The target is a MazG-type NTP pyrophosphohydrolase (putative catalytic core domain) from the Burkholderia cepacia complex: MIDLNAISDRHYAWVERMGWHNKTVLESLALIASEIGEAAGECLGGFSIPERFGEELADIILRCVDLAKTEGVNLNEQVAIALQETEWVTDTASERITEVLIDFGKWCNTARKTPLGPDFGAAMGKVVARVIDLAARHRIDLHTAVQLKLEKNALNGTRGRPI

The starting binder is a nanobody, numbered sequentially along its chain: DVQLVESGGGLVQPGGSLRLSCAASESISDVIALAWYRQGPGEQRELVAVIVLGEMTYYADSVKGRFTISRDNAKNMVYLLMSNLRPEDTAVYYCNRNRNKPWGQGTQVTVSS

Structure prediction before any mutation:
């Protein structure tokens, strides 16, 4: 059962305790882009390690919820609204991750033009809504994937990246 | 496609309560979000409430604190409990998975003395 605001509060506190809140919004977006890239790589690789796709989606979520806390976005609300407007026109995971990337690009453009406007939270909500819906369509328990990723991060003392 | 049929509307006095029901033709267990909308006389259809899998809900400001959305996946039902009804709540109420899916016939709610 996913509650983005609760995950955001918990993960933000952990990142703050580790001293990792020194990134600009644009640097955070670059890291989110890298997580989307990893998820797209799993789609192209034919899911040779099935749980890895869920891990990559969880990484996108965790970076988004941390940024949402930093920027004061009510992500539960924005995602609920976005799910009423989101439409998939494609059938494969590769095509669906491409649609995530399209909405992410719009989010980046919004952040570049009006970084502190109300459109920033709405654009974030659209990306997260697509990730949640994508996970559901591929029968990934995103709540469990996020919890496993939080546990892995705590053990390794990192956000799960090699660097 | 999941067919959604609204019911439970009626005539009610101001301050009254009603519970709307939305029956699905197929399982809704995998449906990520379900919502209630309404359309008043001469108005555009507007979003009223959303329930997402888990505990995430949204309510329009005009109904917050008075309306409660819920879902029963075992019965393939979505509900809207409306309390402290006002004349401005008069509308045809619809349920849907999102705005881009086909609409049902809706159920009329009329709040009048």
């Amino acid at each position: 059962m996913i509650d983005l605001n609760a995950i955001s509060d918990r993960h933000y506190a952990w990142v703050e305790r580790m001293g990792w809140h020194n990134k600009t919004v644009l640097e955070s977006l670059a890291l989110i882009a890298s997580e989307i890239g990893e998820a797209a790589g799993e789609c192209l690789g034919g899911f040779s390690i099935p749980e890895r796709f869920g891990e990559e989606l969880a990484d996108i979520i965790l970076r988004c919820v941390d940024l949402a806390k930093t920027e004061g976005v009510n992500l539960n609300e924005q995602v609920a609204i976005a799910l009423q407007e989101t439409e998939w026109v494609t059938d494969t995971a590769s095509e669906r991750i491409t649609e995530v990337l399209i909405d992410f690009g719009k989010w980046c453009n919004t952040a570049r033009k009006t970084p502190l406007g109300p459109d920033f939270g709405a654009a974030m909500g659209k990306v997260v809504a697509r990730v949640i819906d994508l996970a559901a369509r591929h029968r990934i328990d995103l709540h469990t994937a996020v919890q496993l990723k939080l546990e892995k991060n705590a053990l390794n003392g990192t956000r799960g990246r090699p660097i | 496609d999941v067919q959604l049929v609204e019911s439970g509307g009626g005539l009610v006095q101001p301050g009254g309560s009603l519970r709307l029901s939305c029956a699905a033709s197929e399982s809704i267990s995998d449906v990520i979000a379900l919502a209630w909308y309404r359309q008043g006389p001469g108005e555009q259809r507007e979003l009223v409430a959303v329930i997402v899998l888990g505990e995430m809900t949204y309510y329009a400001d005009s109904v917050k604190g008075r309306f409660t959305i819920s879902r029963d996946n075992a019965k393939n039902m979505v509900y809207l409990l409306m309390s402290n009804l006002r004349p401005e709540d008069t509308a045809v109420y619809y349920c849907n998975r999102n705005r881009n899916k086909p609409w049902g016939q809706g159920t009329q709610v009329t709040v009048s003395s």

The site combines the target's N-terminus, a helix and loop spanning Asn76 to Trp88, and a helical patch around Ile132. The binder's CDR1 and CDR2 cover the largely nonpolar part around target Ala80 and Leu83. Its framework Tyr37 hydrogen-bonds to target Gln84, and its CDR3 bonds to the target backbone from Gln84 to Thr86.

All structures and effects here come from computation and interface scoring, with no experiment behind them. Each mutant is compared with the parent, the best design up to that point.

The mutant with Ile32Phe in CDR1 and Val50Tyr in CDR2 is expected to be a much weaker binder. In the parent, Ile32 rests against target Leu83, Ile132 and Asp133, and Val50 against target Ala80 and Gln84. The rings may be too bulky for these spaces, but the mutant cannot be placed reliably, so the cause is uncertain.

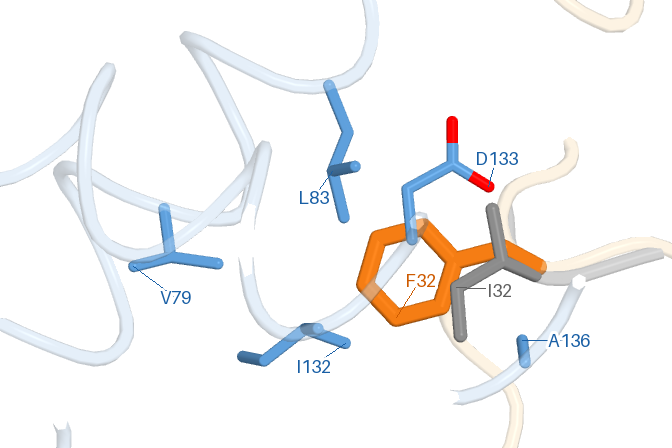
Ile32Phe laid onto the parent's pose near target Leu83, Ile132 and Asp133, with the old side chain gray, the new one orange and target residues blue. Only one of the repeated predictions is pictured each time, with dashes for its possible hydrogen bonds; the text follows the consensus of the predictions, so the two can differ.

Asn98Leu with Asn100Ile, both in CDR3, is far inferior by the score. The parent's asparagines hydrogen-bond to the backbone of target Thr86 and Glu85, respectively. Hydrocarbon side chains cannot do this, which may explain the loss, though no dependable pose emerges.

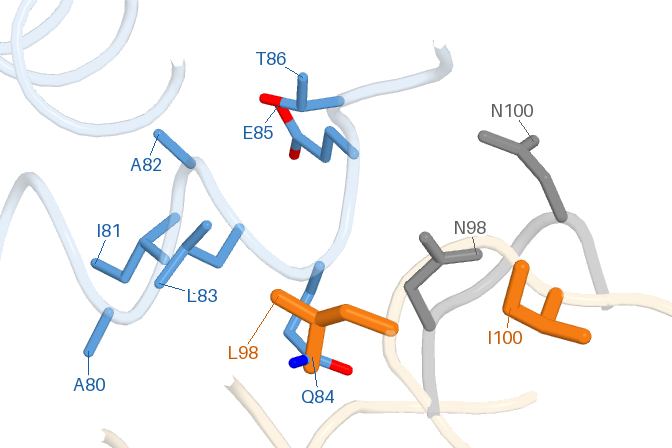
Asn98Leu and Asn100Ile laid onto the parent's pose beside target Gln84, Glu85 and Thr86.

Combining Ala35Phe in CDR1 with Val50Ala is expected to weaken binding greatly. Both original residues touch target Gln84. One edit adds bulk beside it and the other takes packing away, and without a trustworthy pose the effects cannot be separated.

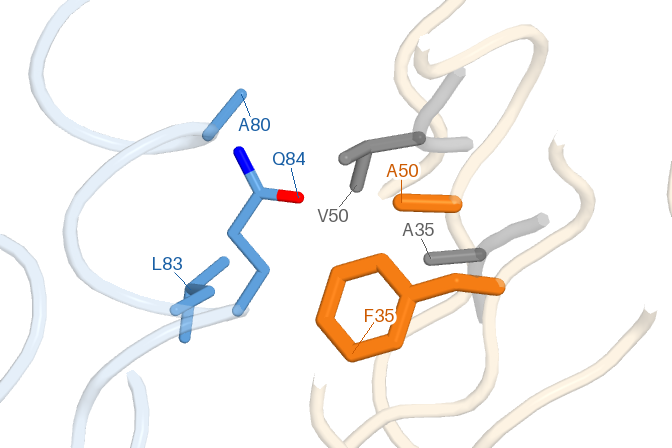
Ala35Phe and Val50Ala with target Ala80, Leu83 and Gln84.

The mutant carrying Met56Asp in CDR2 and Arg99Gln in CDR3 is expected to be a far weaker binder. Met56 lies against target Leu4, Asn76 and Val79, whereas Asp56 contacts target Met1 and Ile2 and hydrogen-bonds to the latter's backbone. Gln99 keeps the main-chain bond to target Gln84, so lost hydrophobic packing at 56 is the likelier cause.

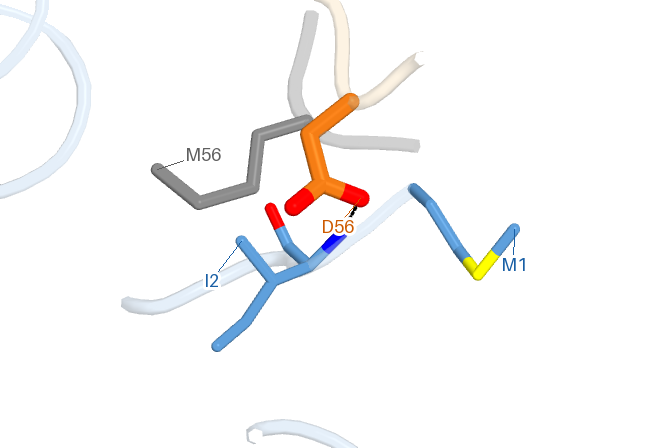
Met56Asp near target Met1 and Ile2, with the old binder laid onto the new pose.

Gly54Asp in CDR2 with Arg99Lys leaves the score about level. Gly54 only grazes target Met1, and Asp54 finds no stable partner. Lys99 retains the backbone bond to target Gln84 and adds a salt bridge to target Glu85, without net benefit. The starting design remains the parent.

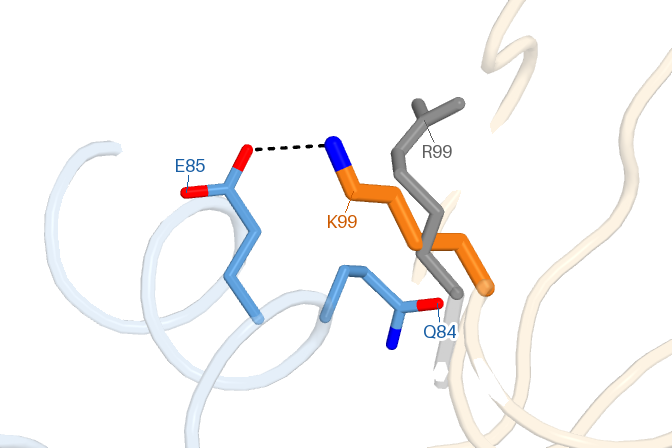
Arg99Lys beside target Gln84 and Glu85.

By the score, Val50Gly with Arg97Val in CDR3 is greatly inferior. Glycine removes the side chain that meets target Ala80 and Gln84, while Arg97 only brushes Gln84. A gap at 50 is a plausible cause, but the mutant's placement is too uncertain to confirm it.

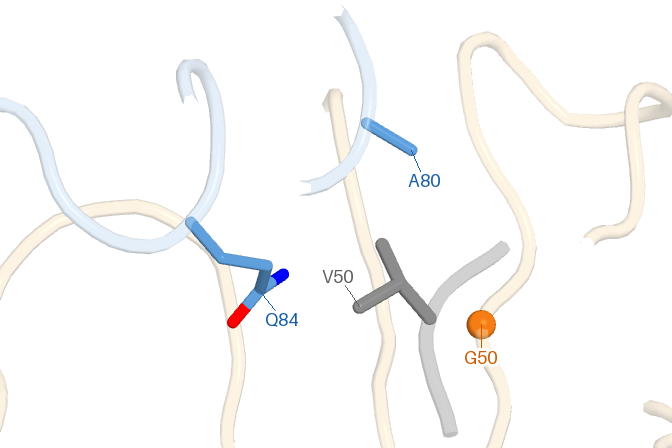
Val50Gly with target Ala80 and Gln84.

Ala33Ile in CDR1 with Leu53Ile in CDR2 is expected to make a much weaker binder. Ala33 sits against target Leu83, and Leu53 has no lasting target contact. A branched side chain may not fit at 33, although there is no reliable pose to show a clash.

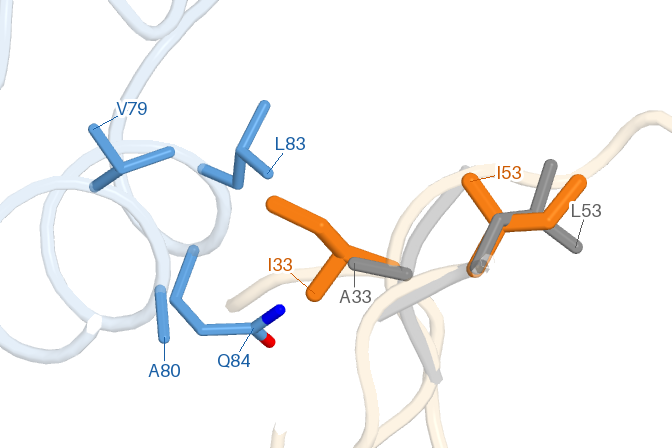
Ala33Ile and Leu53Ile laid onto the parent's pose, with target Ala80, Leu83 and Gln84.

The mutant with Val52Asp in CDR2 and Asn98Asp is inferior by the score. Val52 packs against target Leu83, which Asp52 hardly reaches. Asp98 loses the bond to the target Thr86 backbone and brings a negative charge near target Glu87. Either could be costly, and new packing by binder Ile32 on target Trp88 and binder Leu53 on target Arg137 does not compensate.

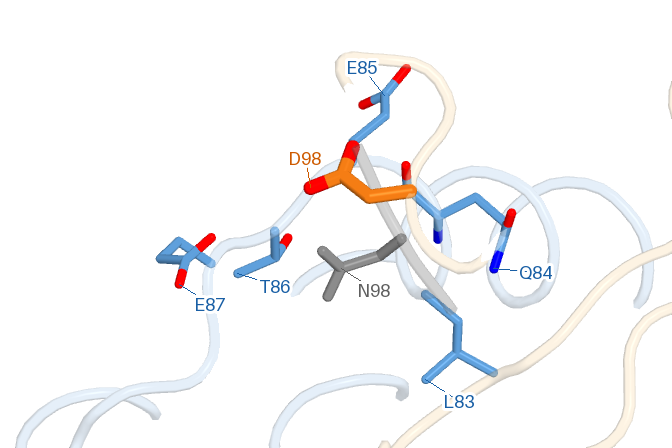
Asn98Asp beside target Glu85, Thr86 and Glu87.

Gly54Asp with Glu55Ile, both in CDR2, is expected to be a stronger binder. Glu55 packs only on target Met1. Ile55 nestles among target Ile2, Ile132 and Leu142 and forms a main-chain hydrogen bond with Ile2. Asp54 touches target His143 but lies near the like charge of target Asp141. Elsewhere, binder Asp30 gains a salt bridge to target Arg139, and binder Tyr58 a hydrogen bond to target Glu77.

Since Gly54Asp brought no gain alongside Arg99Lys, the benefit probably comes from putting a nonpolar residue at 55 into nonpolar surroundings. Both edits pass into the new parent.

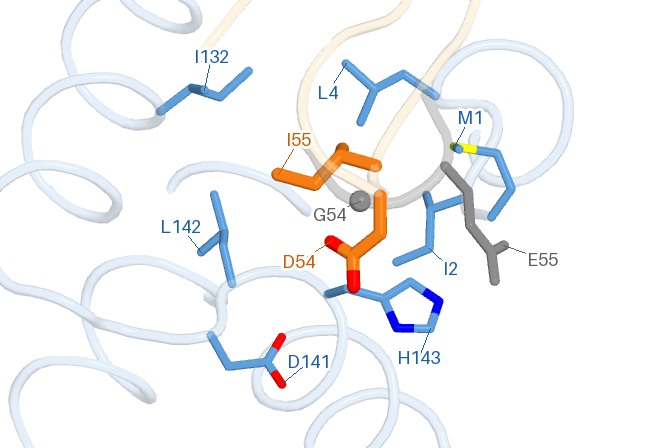
Glu55Ile and Gly54Asp with target Ile2, Ile132, Asp141, Leu142 and His143, the old binder laid onto the new pose.

Asp54Gln with Thr57Leu in CDR2 scores much the same as the parent. Gln54 escapes the charge of target Asp141 but leaves target His143, and Leu57 packs on target Met1, which Thr57 does not. Binder Asp30 loses its salt bridge. Gains and losses appear to cancel, and neither edit is kept.

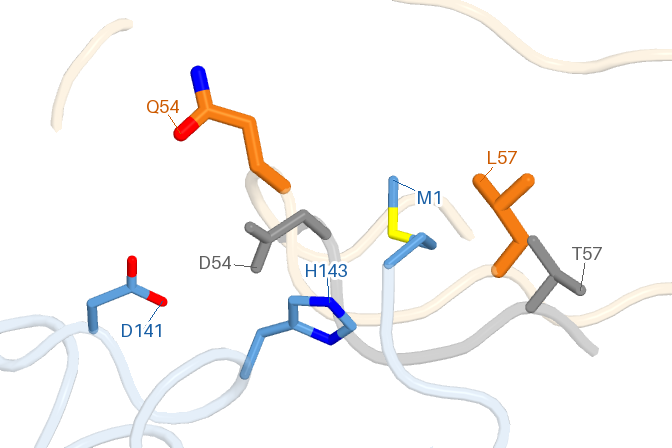
Asp54Gln and Thr57Leu with target Met1, Asp141 and His143.

The Ala33Gly, Arg99Tyr mutant is far inferior by the score. Gly33 gives up the contact with target Leu83, while Tyr99 preserves the backbone bond to target Gln84. The binder also loses Asp30's salt bridge and Tyr58's hydrogen bond. Removing the methyl group may loosen the fit, but the tyrosine could contribute too.

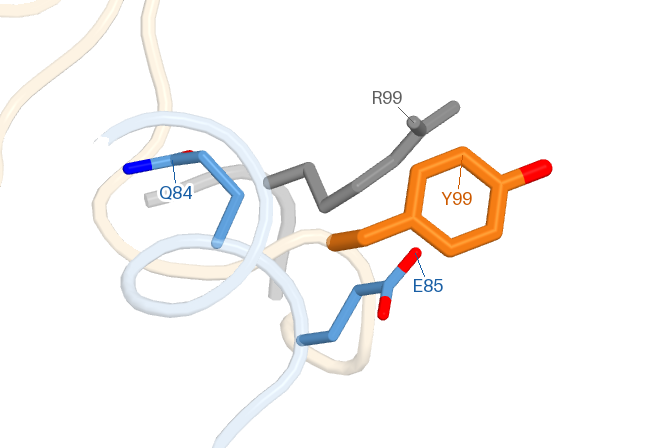
Arg99Tyr beside target Gln84 and Glu85.

Ala35Asp with Tyr58Lys in CDR2 is expected to be a far weaker binder. The parent's Tyr58 lies against target Glu77 and Ala80 and hydrogen-bonds to Glu77. Lysine offers a complementary charge but no flat ring, and Asp35 puts a charge close to target Gln84. No credible pose is found, so neither edit can be singled out.

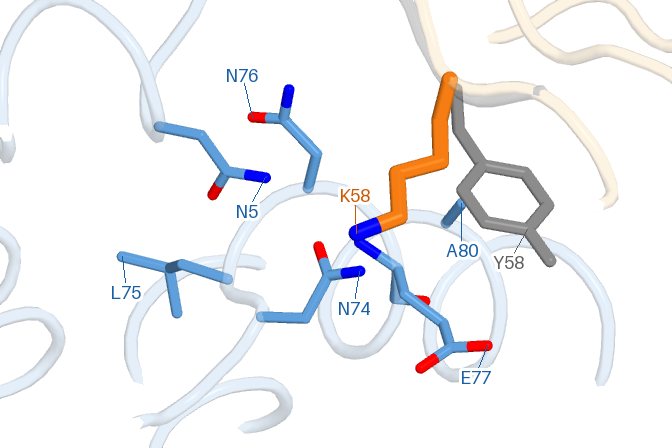
Tyr58Lys laid onto the parent's pose near target Asn76, Glu77 and Ala80.

Ile32Leu with Thr57Ile is superior by the score. Leu32 keeps target Leu83 and Asp133 and exchanges target Ala136 for Trp88. Ile57 packs on target Met1, where Thr57 only skims target Ile2 and Asn76. Binder Asp30 trades its salt bridge for a backbone hydrogen bond with target Arg137. Better nonpolar fit at either edited position could explain the gain, and both edits are carried forward.

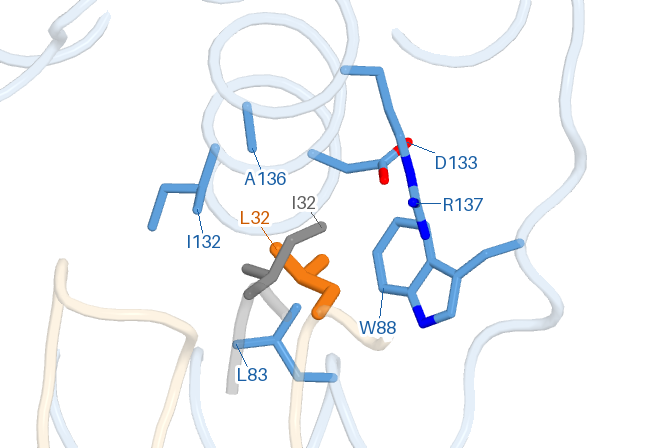
Ile32Leu among target Leu83, Trp88, Asp133 and Ala136.

With Val52Ala and Met56Phe, the mutant is expected to be a stronger binder. In this parent, Met56 touches target Leu4 and Val79. Phe56 keeps these and extends to target Ile2, Asn76, Ala80, Leu83 and Ile132, filling a largely hydrophobic hollow. Ala52 draws back from Leu83 and may make room for the ring, so the edits may work as a pair. This mutant becomes the parent.

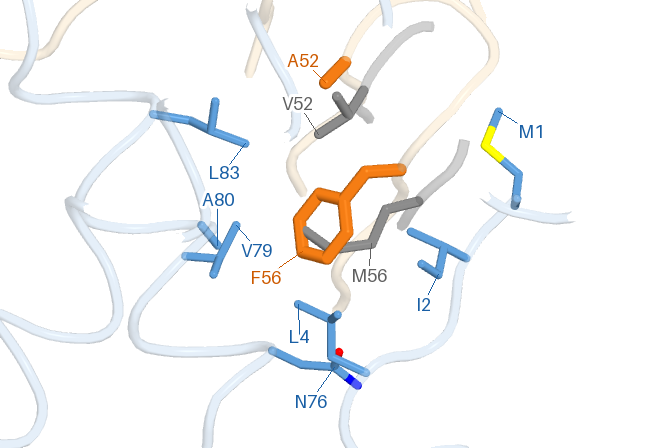
Met56Phe and Val52Ala with target Ile2, Leu4, Val79, Ala80 and Leu83.

Asp30Glu in CDR1 with Ile55Val makes little difference to the score. Glu30 keeps the backbone bond with target Arg137 and adds a salt bridge to it. Val55, like Ile55, bonds to the target Ile2 backbone and packs on target Ile132, Ala136 and Leu142. The smaller branched residue seems adequate, but the parent stays.

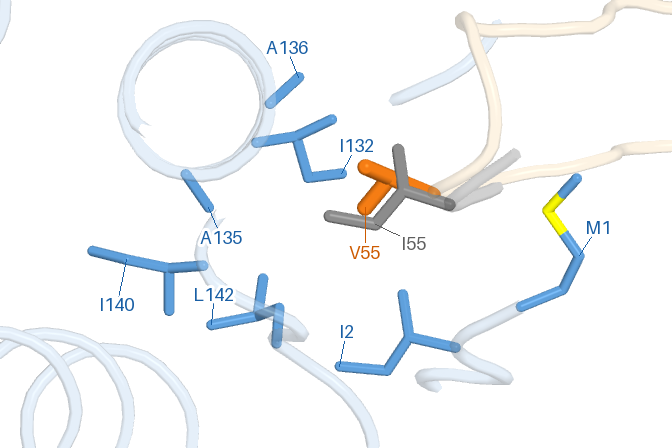
Ile55Val with target Ile2, Ile132, Ala136 and Leu142.

Pairing Val50Phe with Ile55Val is expected to give a much weaker binder. Phe50 reaches beyond target Ala80 to Leu83 and Gln84, but binder Leu32 and Ala33 lose Leu83, and binder Ala35 loses Gln84. Val55 slips off target Ile132 and Leu142. Because Ile55Val was tolerated alongside Asp30Glu, the ring at 50 probably wedges the surfaces apart.

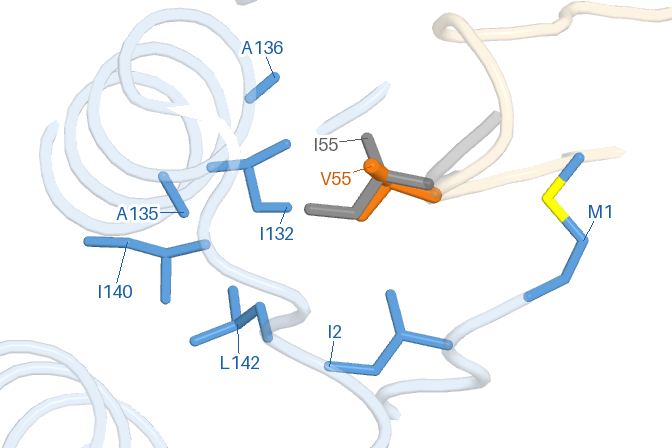
Ile55Val, in the mutant also carrying Val50Phe, with target Ile2, Ile132, Ala136 and Leu142.

The Asp30Gly, Asp54Asn mutant is about equal to the parent by the score. Gly30 still bonds to target Arg137, since this interaction uses the binder's backbone. Asn54, like Asp54 in this parent, scarcely meets target Met1. Neither side chain appears important, and the edits are not kept.

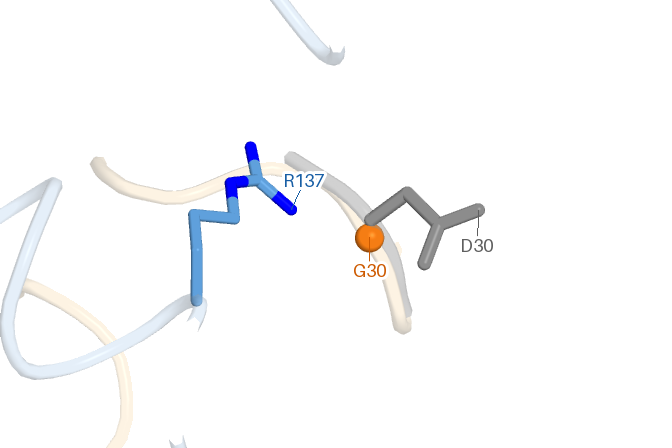
Asp30Gly beside target Arg137.

Asn96Ser with Asn98Leu, both in CDR3, leaves expected binding essentially unchanged. Either residue at 96 only grazes target Gln84. Leu98 replaces the hydrogen bond to the target Thr86 backbone with packing on target Gln84, Thr86 and Glu87, apparently an even trade. This casts suspicion on Asn100Ile in the earlier Asn98Leu mutant, though the parents differ. Neither edit is adopted.

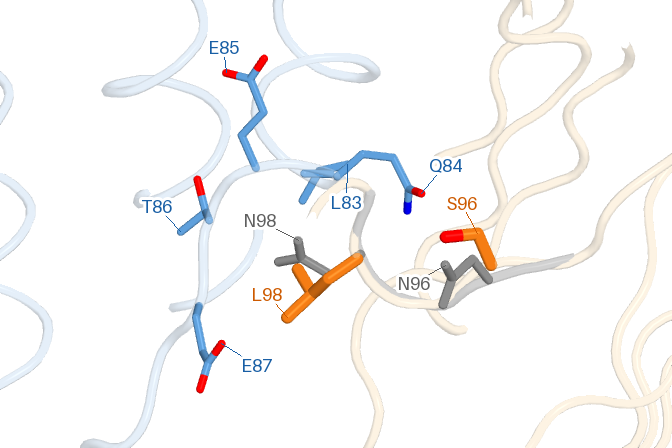
Asn98Leu and Asn96Ser with target Gln84, Thr86 and Glu87.

The best design overall carries Ile32Leu, Val52Ala, Gly54Asp, Glu55Ile, Met56Phe and Thr57Ile. It is far superior to the start by the score, and its interface is predicted with confidence: DVQLVESGGGLVQPGGSLRLSCAASESISDVLALAWYRQGPGEQRELVAVIALDIFIYYADSVKGRFTISRDNAKNMVYLLMSNLRPEDTAVYYCNRNRNKPWGQGTQVTVSS

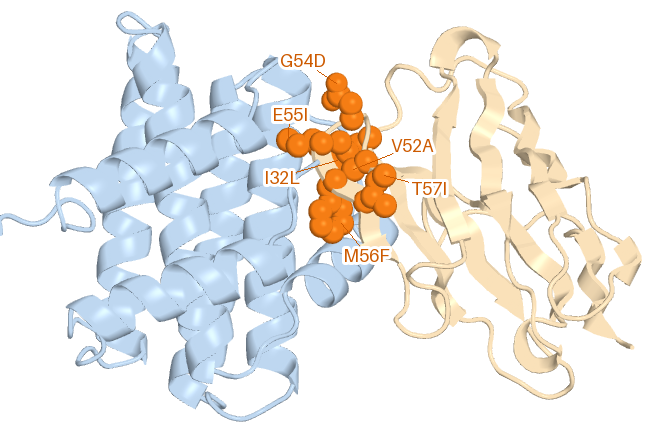
The final complex, with the target pale blue, the binder pale orange and the side chains that differ from the start as orange spheres.

For this target, the predictions favor a hydrophobic CDR2. Binder position 55 suits isoleucine or valine against target Ile132 and Leu142, with its backbone bonded to target Ile2. Phenylalanine at 56, accompanied by alanine at 52, fills the hollow around target Leu4, Val79 and Leu83. Leucine at 32 and isoleucine at 57 together extend the packing to target Trp88 and Met1.

Around these, the predictions favor keeping binder Ala33, Ala35 and Val50 against the target's Ala80 to Gln84 stretch, and binder Tyr58 against target Glu77. Every mutant altering one of them fares much worse, though always with a second edit. Binder Tyr37 and the backbone of residue 99 hold target Gln84, while positions 30 and 54 tolerate varied side chains.

The predictions argue against rings or glycine at 50, aspartate at the packing positions 52 and 56, and negative charge at 98 near target Glu87. Added salt bridges at the rim bring no clear gain, whereas each improvement comes with nonpolar side chains that fit the space available.